The target is the putative HTH-type transcriptional regulator YdeP, from the Terrabacteria group: MHKGDYQCQEPSCPTEVTVDVIGGKWKALILTFLLPGPRRFGEISRFLPHASKRMLTLQLRELEEDGVIHREIYKEVPPKVEYSLTPFGETLKPILLLMADWGEKYVGKKLKQLKQVESRTF

The starting binder is a nanobody (VHH) of 118 residues: QWQLVESGGGLVQAGGSLRLSCTASGFTISTFFFGWYRQTAGNEREWVAFIFTNGDTKYADSVKGRFTISRDNAKNTVYLQMNSLKPEDTAVYYCAAASVDNADRVHWGQGTPVTVSS

Predicted starting complex, target first:
């Protein structure tokens, strides 16, 4: 069961642990793209065109090391390699959806601010 | 910056042997899949042999029992030992590599010609 912020204690807060696992430049986006099912590297790279291939490789390795994604190698010719959420990684789904919901609300707030500025100049 | 350089091709009589080498530069092969492909004039490249990072191998039916793919991670090199060569084995042989992280991106060598005379 999740405890609130008042229960964060030394040496670390559970919220900080979550940020350490899914934080950084690209990890939450990669995980969101994996929610529907397995993806190949090329599909992830096309979803995140501003992330370099080297950076994506490092992010994927870290997520695998943390046990939230799995890399499956299918021994066919040519080989197929897919990334997917582990069962534990799938427990992040509610968090990722709430992050997206909050982001949408924030964009709406900023667009409303822009419209108010344009109205003042006319 | 990643390069694959094939060597060991040439002219050989039917029944003979050749050993092809594929040496990688700009990356370490330990986390890469490797394959040998071959191409005759007017045809598409065909797969010949494949080696996985754990050493497992696969061969096209036309070369099983005659060809052996191997890897030497310390020398950053993959080999194709070709025995009992037939005129039908005449082709340009290409080394191909892909990382386990991104198997959709294939790196190709420039090719080494092999001619098997009767």
């Amino acid at each position: 069961m999740h405890k609130g912020d008042y229960q964060c204690q030394e040496p670390s807060c559970p919220t900080e642990v979550t940020v350490d696992v899914i934080g950084g430049k690209w990890k939450a986006l990669i995980l969101t793209f994996l929610l529907p099912g397995p993806r190949r590297f090329g599909e992830i790279s096309r979803f995140l065109p501003h992330a370099s291939k080297r950076m994506l490789t490092l992010q994927l390795r870290e997520l695998e090391e943390d046990g939230v994604i799995h890399r499956e190698i299918y021994k066919e010719v040519p080989p197929k390699v897919e990334y997917s959420l582990t069962p534990f990684g799938e427990t992040l789904k509610p968090i990722l959806l709430l992050m997206a919901d909050w982001g949408e609300k924030y964009v709406g707030k900023k667009l409303k601010q822009l419209k108010q500025v344009e109205s003042r100049t006319f | 910056q990643w390069q694959l350089v094939e060597s060991g091709g040439g002219l050989v009589q039917a029944g003979g042997s050749l050993r092809l080498s594929c040496t990688a530069s700009g990356f370490t092969i330990s986390t890469f899949f490797f394959g040998w492909y071959r191409q005759t004039a007017g045809n598409e490249r065909e797969w010949v042999a494949f080696i996985f990072t754990n050493g497992d191998t696969k061969y096209a039916d036309s070369v099983k029992g005659r060809f052996t793919i191997s890897r030497d991670n310390a020398k950053n090199t993959v080999y194709l030992q070709m025995n009992s060569l037939k005129p039908e084995d005449t082709a340009v042989y290409y080394c191909a590599a892909a990382s386990v992280d991104n198997a959709d991106r294939v790196h190709w060598g420039q090719g080494t010609p092999v001619t098997v005379s009767s």

The site on YdeP spans a loop from K75 to P79, the strand residues R71, I73, V81 and Y83, and a mostly helical surface that includes R40, F41, G42, K53, T57, R61 and E64. It mixes nonpolar side chains with several positive charges. Numbering is sequential along each chain and follows no antibody scheme.

In the starting complex, binder F33 in CDR1 rests against target I73, P79 and V81. Framework W47 and the CDR2 residues F50, F52, D56 and K58 meet the target loop, while CDR3, from V100 to D104, extends across the strands and helices.

All structures and outcomes here are computational predictions, and none has been measured or tested by experiment. Each mutant is made from the best design so far, called the parent, and is compared with it.

F33W+R105N ranks far lower than the parent. Binder F33 had nonpolar contacts with target I73, P79 and V81, whereas R105 in CDR3 only grazed target K53. The mutant cannot be placed reliably on the target, so its contacts are unknown, and this pair alone does not show which substitution is responsible.

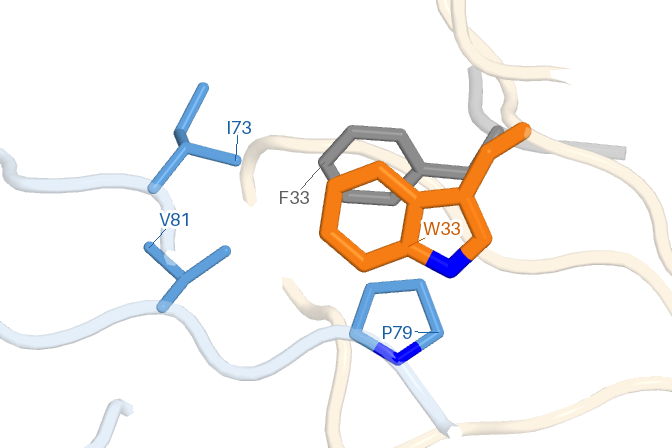
F33W beside target I73, P79 and V81, with the old side chain in gray, the new one in orange and target residues in blue. These views use one predicted model apiece and draw its polar contacts as dashes; only those that persist from model to model count as bonds in the text.

F52N is predicted to be strongly deleterious. In the parent, this CDR2 ring lies against target K75 and P79, and with asparagine there is no dependable model of the complex. A short polar amide is probably a poor replacement for a broad surface that can cover proline and the hydrocarbon part of lysine.

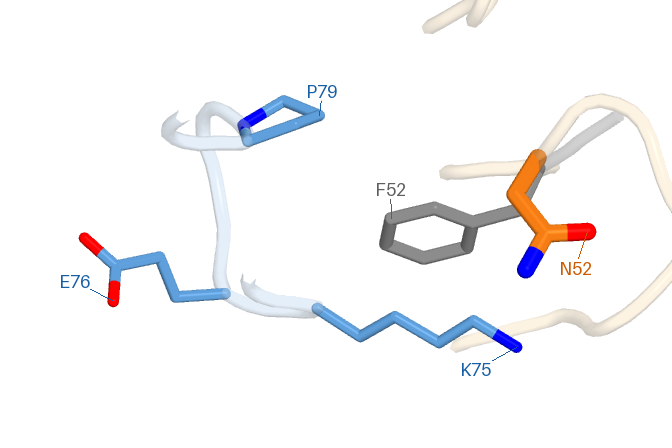
F52N laid onto the parent's pose, with target K75, E76 and P79.

A103M comes out far behind in the prediction. The methyl group of binder A103 sits against target V81, and the methionine mutant has no well-defined binding position. Both side chains are nonpolar, which suggests that the difficulty is the extra length.

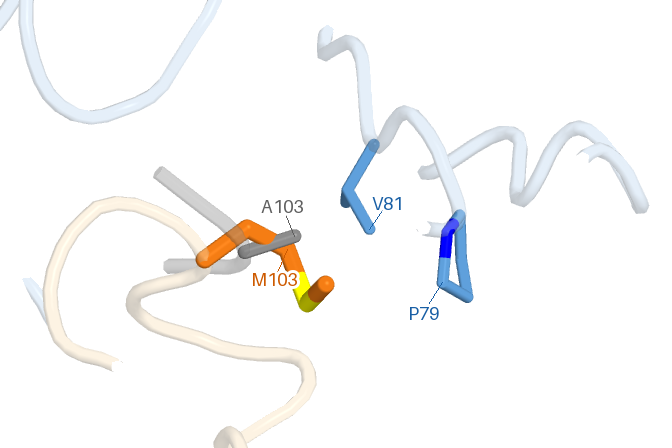
A103M near target P79 and V81.

F33W on its own ranks far lower. The phenyl ring's fit against target I73, P79 and V81 gives way to an uncertain complex, perhaps because the larger indole is hard to accommodate. This substitution is therefore enough to produce a large drop like that of F33W+R105N, and the effect of R105N remains unknown.

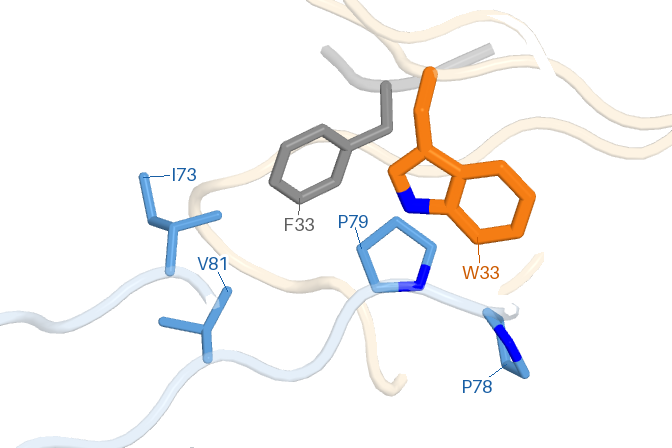
F33W with target I73, P78, P79 and V81.

F33H is also predicted to be strongly deleterious. Histidine offers target I73, P79 and V81 a smaller, more polar ring, and no trustworthy arrangement of the chains emerges. Excess bulk cannot explain this result, so the patch seems sensitive to polarity or shape as well.

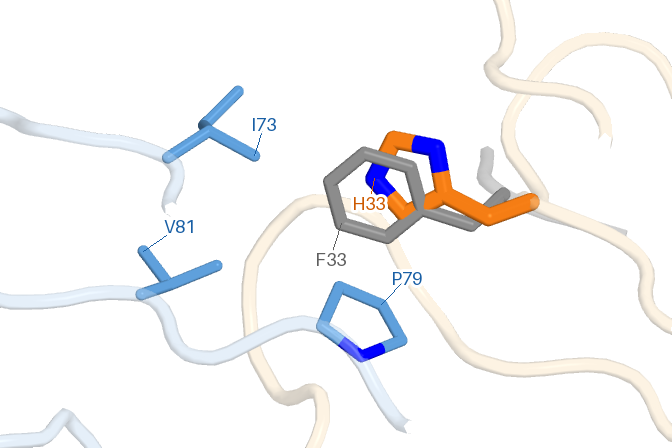
F33H facing target I73, P79 and V81.

F52Y is predicted to be neutral, and the parent keeps F52. Tyrosine preserves the contacts with target K75 and P79 and adds a hydrogen bond to the backbone of E76. The ring appears to be what matters, and the new bond may only repay the cost of taking polar groups out of water.

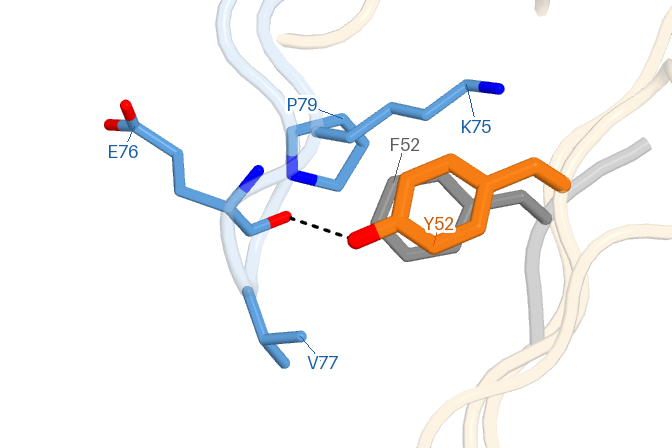
F52Y alongside target K75, E76, V77 and P79.

A103W ranks far below the parent. A bulky indole replaces the methyl group that touched target V81, and the binder's placement becomes unreliable. Taken with A103M, this suggests that CDR3 has little spare room at this position.

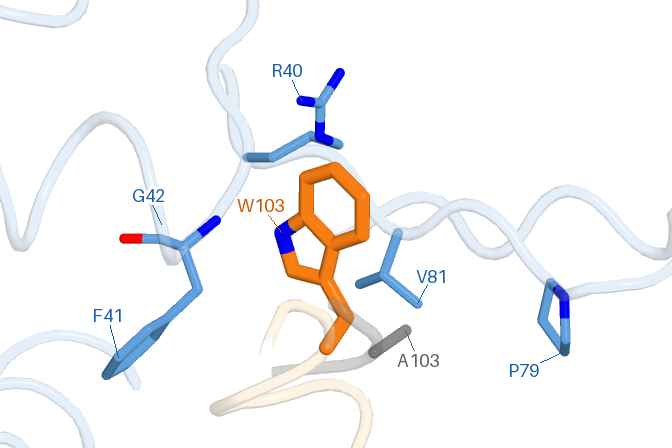
A103W laid onto the parent's pose, with target R40, F41, G42, P79 and V81.

N54D is predicted to be beneficial and is carried forward. Binder N54 in CDR2 only brushed target K75, whereas aspartate forms a salt bridge with it. The two side chains are nearly the same size, so the gain probably comes from adding negative charge beside a lysine that already pairs with binder D56.

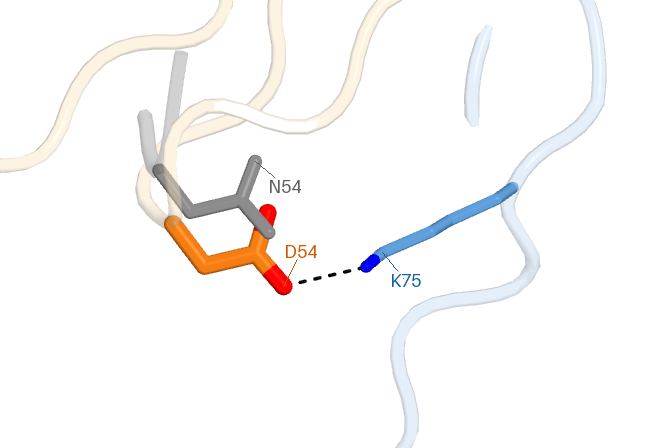
N54D next to target K75.

R105E ranks higher and joins N54D in the parent. The binder's arginine had no consistent target contact in this background, while glutamate makes a salt bridge with target K53. Reversing the charge plausibly turns mild repulsion from this basic surface into attraction.

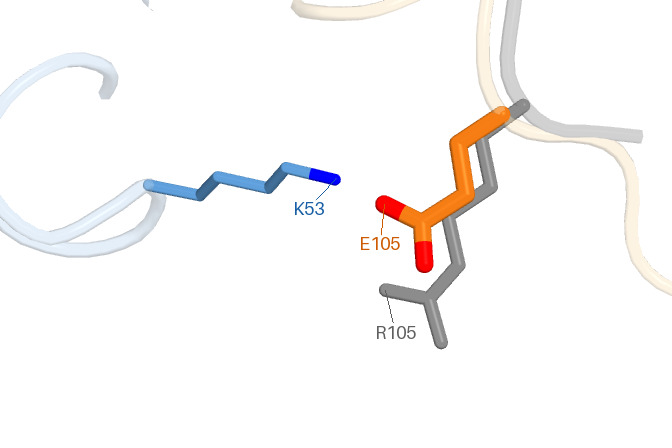
R105E next to target K53.

F33W, now on the N54D+R105E parent, comes out far behind in the prediction. Tryptophan still touches target P79 but loses I73 and V81. Elsewhere, binder F50 gains contact with target P78, and binder K58 stops lying against target K75. The larger ring seems to shift the fit around the loop, and the added salt bridges do not make up for it.

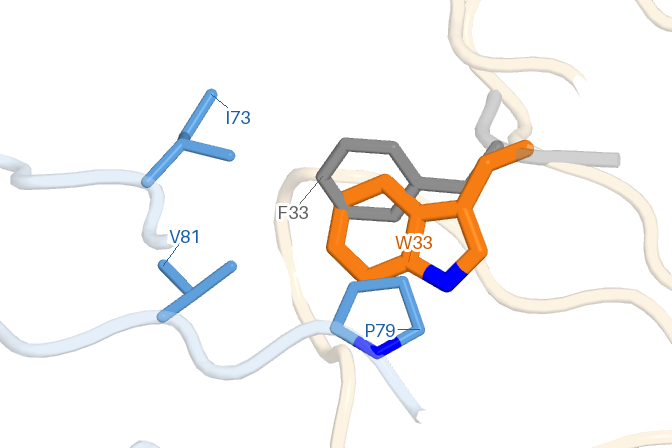
F33W in the N54D+R105E background, with target I73, P79 and V81.

F33Y ranks far lower. Tyrosine retains target P79 and V81 but no longer meets I73. An added hydroxyl was tolerated at binder position 52, where it found a backbone partner. Here it gains no hydrogen bond to the target and may prevent the ring from seating on the nonpolar patch.

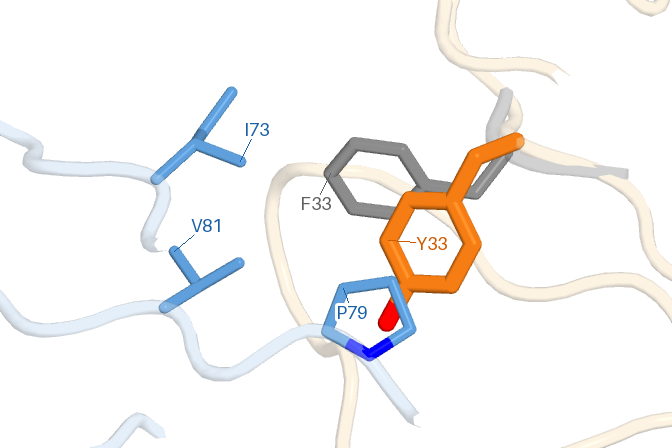
F33Y beside target I73, P79 and V81.

F50I+D101W comes out ahead in the prediction, and both substitutions enter the parent. In CDR2, I50 keeps the contact with target P79 and gives up V77. In CDR3, W101 exchanges the aspartate's salt bridges to target R61 and R71 for packing against those same arginines, while retaining the T57 contact and the backbone hydrogen bond to Y83. Binder V100 also gains a backbone hydrogen bond to target R71, and binder K58 loses its packing against target K75 and V77.

An indole can lie along an arginine's flat guanidinium group and aliphatic stem, which may explain why the salt bridges are dispensable. Neither substitution is tried alone, however, so the gain belongs to the pair.

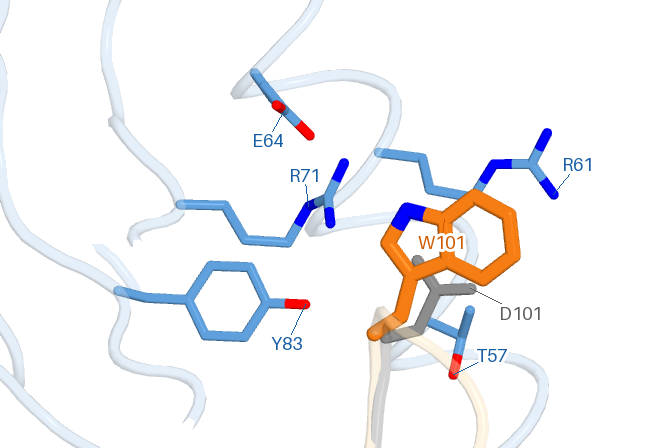
D101W among target T57, R61, E64, R71 and Y83.

F52R is predicted to be strongly deleterious. The ring that covered target K75 and P79 is gone, and the mutant has no reliably modeled position on the target. As with F52N, loss of nonpolar surface is a likely cause, and a positive charge near K75 may add to the cost.

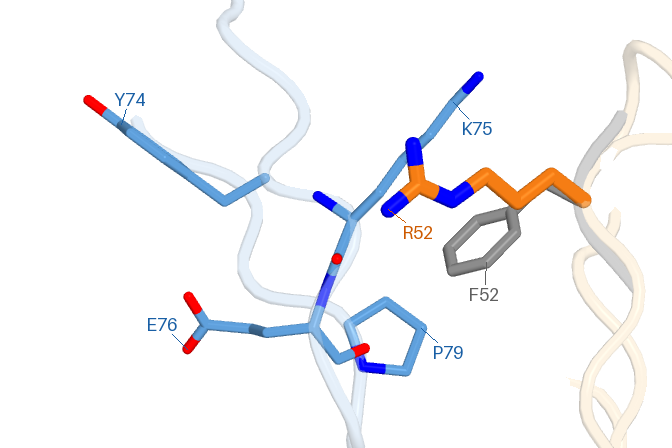
F52R laid onto the parent's pose, with target Y74, K75, E76 and P79.

D56Q ranks about level with the parent and is not kept. Binder D56 lies against target K75 and forms a salt bridge with it, whereas glutamine makes a hydrogen bond to that lysine. A neutral polar partner may suffice because binder D54 still supplies a nearby negative charge.

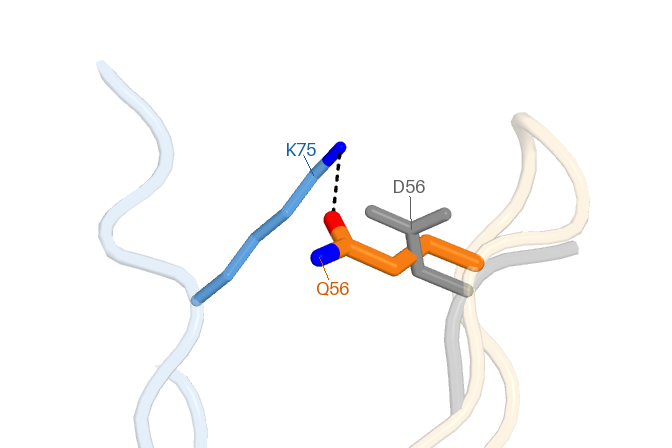
D56Q beside target K75.

W101I ranks lower. Isoleucine keeps the contact with target T57 and the backbone hydrogen bond to Y83, and it picks up F41, but it loses R61 and R71. Binder V100 gains contact with target I73 while losing its backbone bond to R71. Nonpolar character alone seems insufficient here, and the breadth of the indole across the arginines probably matters.

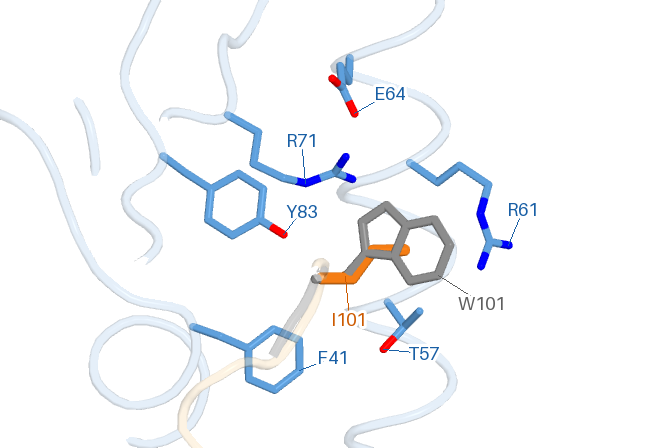
W101I with target F41, T57, R61, E64, R71 and Y83.

F52I comes out behind in the prediction. Isoleucine hardly reaches target K75 and loses P79. New contacts elsewhere, from binder I50 to target V77 and from binder W101 to target L60 and E64, do not compensate. The drop is milder than with asparagine or arginine, consistent with a position that needs nonpolar surface and prefers it as an aromatic ring.

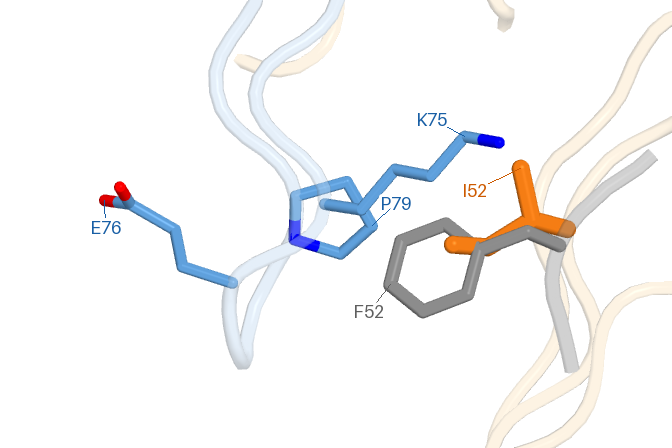
F52I near target K75, E76 and P79.

F33H on the current parent is predicted to be deleterious. Histidine holds target P79 but loses I73 and V81. Binder F52, A103 and D104 also lose their packing against target P79, V81 and R40, respectively, although W101 gains contact with target L60 and Y83. The penalty is smaller than in the starting design, possibly because the rest of the interface now gives more support.

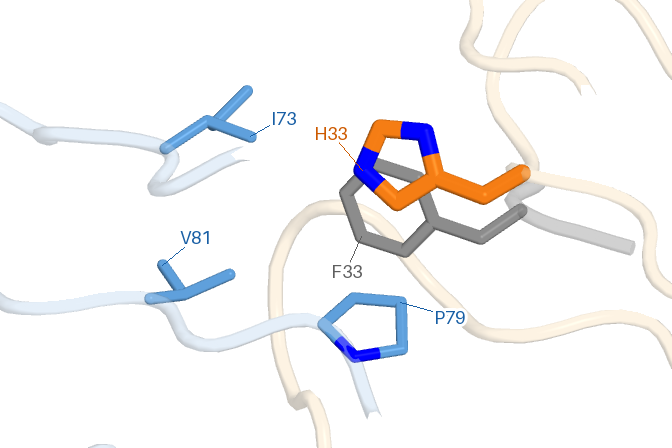
F33H in the N54D+R105E+F50I+D101W background, with target I73, P79 and V81.

V100L ranks lower than the parent. Leucine keeps this CDR3 position's backbone hydrogen bond to target R71 and adds a contact with I73. The contacts do not explain the drop.

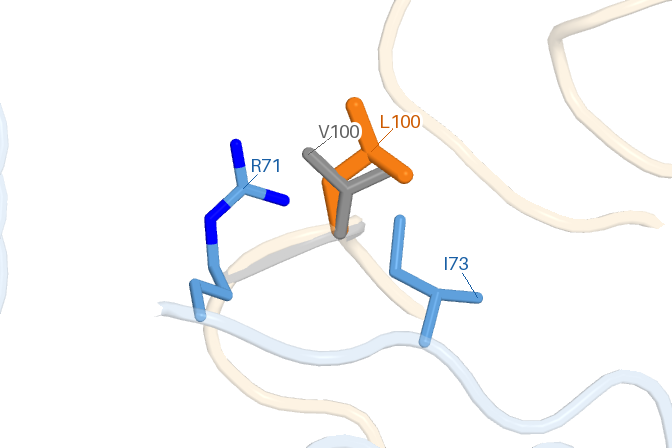
V100L beside target R71 and I73.

D54I+W101Q comes out far behind in the prediction. It removes both the binder carboxylate paired with target K75 and the indole that lay over target T57, R61 and R71, and the resulting complex is too uncertain to interpret. Earlier mutants suggest that either loss could hurt, but their shares cannot be separated.

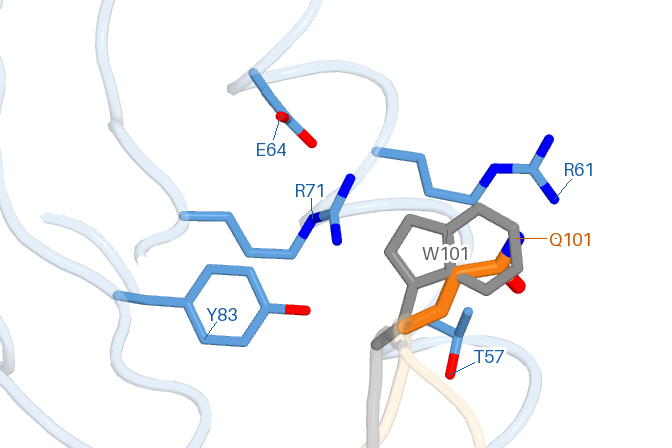
W101Q laid onto the parent's pose, with target T57, R61, E64, R71 and Y83.

The best design overall is F50I+N54D+D101W+R105E, which ranks far higher than the start and has a confidently predicted interface: QWQLVESGGGLVQAGGSLRLSCTASGFTISTFFFGWYRQTAGNEREWVAIIFTDGDTKYADSVKGRFTISRDNAKNTVYLQMNSLKPEDTAVYYCAAASVWNADEVHWGQGTPVTVSS

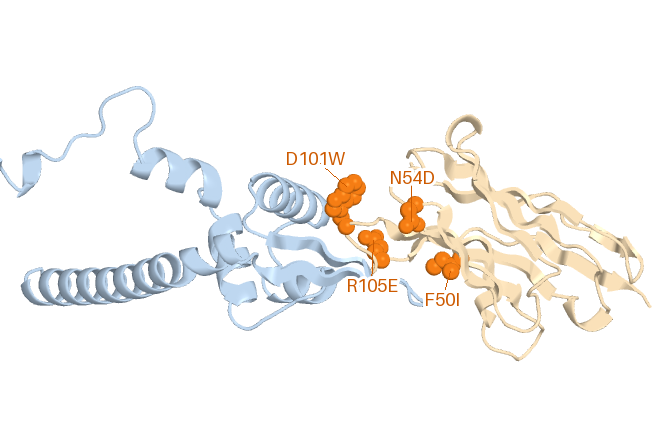
The whole final complex, with the target in pale blue, the binder in pale orange and the side chains that differ from the start as orange spheres.

The predictions favor a binder that sets well-fitted aromatic rings around target P79. Binder position 33 wants phenylalanine against target I73, P79 and V81, since tryptophan, tyrosine and histidine rank lower wherever they are tried. Position 52 accepts phenylalanine or tyrosine over target K75 and P79, does less well with isoleucine, and does far less well with asparagine or arginine. Binder W47, I50 and K58 complete the modeled contacts with this loop, though their individual contributions are untested.

In CDR3, the predictions favor tryptophan over isoleucine at position 101, where the indole spreads across target T57, R61 and R71 and a backbone hydrogen bond reaches Y83. Its advantage over aspartate is seen only together with F50I. Nearby side chains are best left small, with alanine at 103 against target V81 and valine in preference to leucine at 100. Binder N102 meets target F41, and D104 engages R40 and G42, but neither is varied.

Near the target's lysines, the predictions favor acidic residues. Binder D54 pairs with K75, and with it present, position 56 can be aspartate or glutamine. Glutamate is preferred to arginine at 105, although its salt bridge to target K53 is not among the final design's modeled contacts, so the benefit may be partly a general charge effect. The changes to avoid are a different ring at 33, loss of the ring at 52 or 101, added bulk at 100 or 103, and positive charge facing target K53 or K75.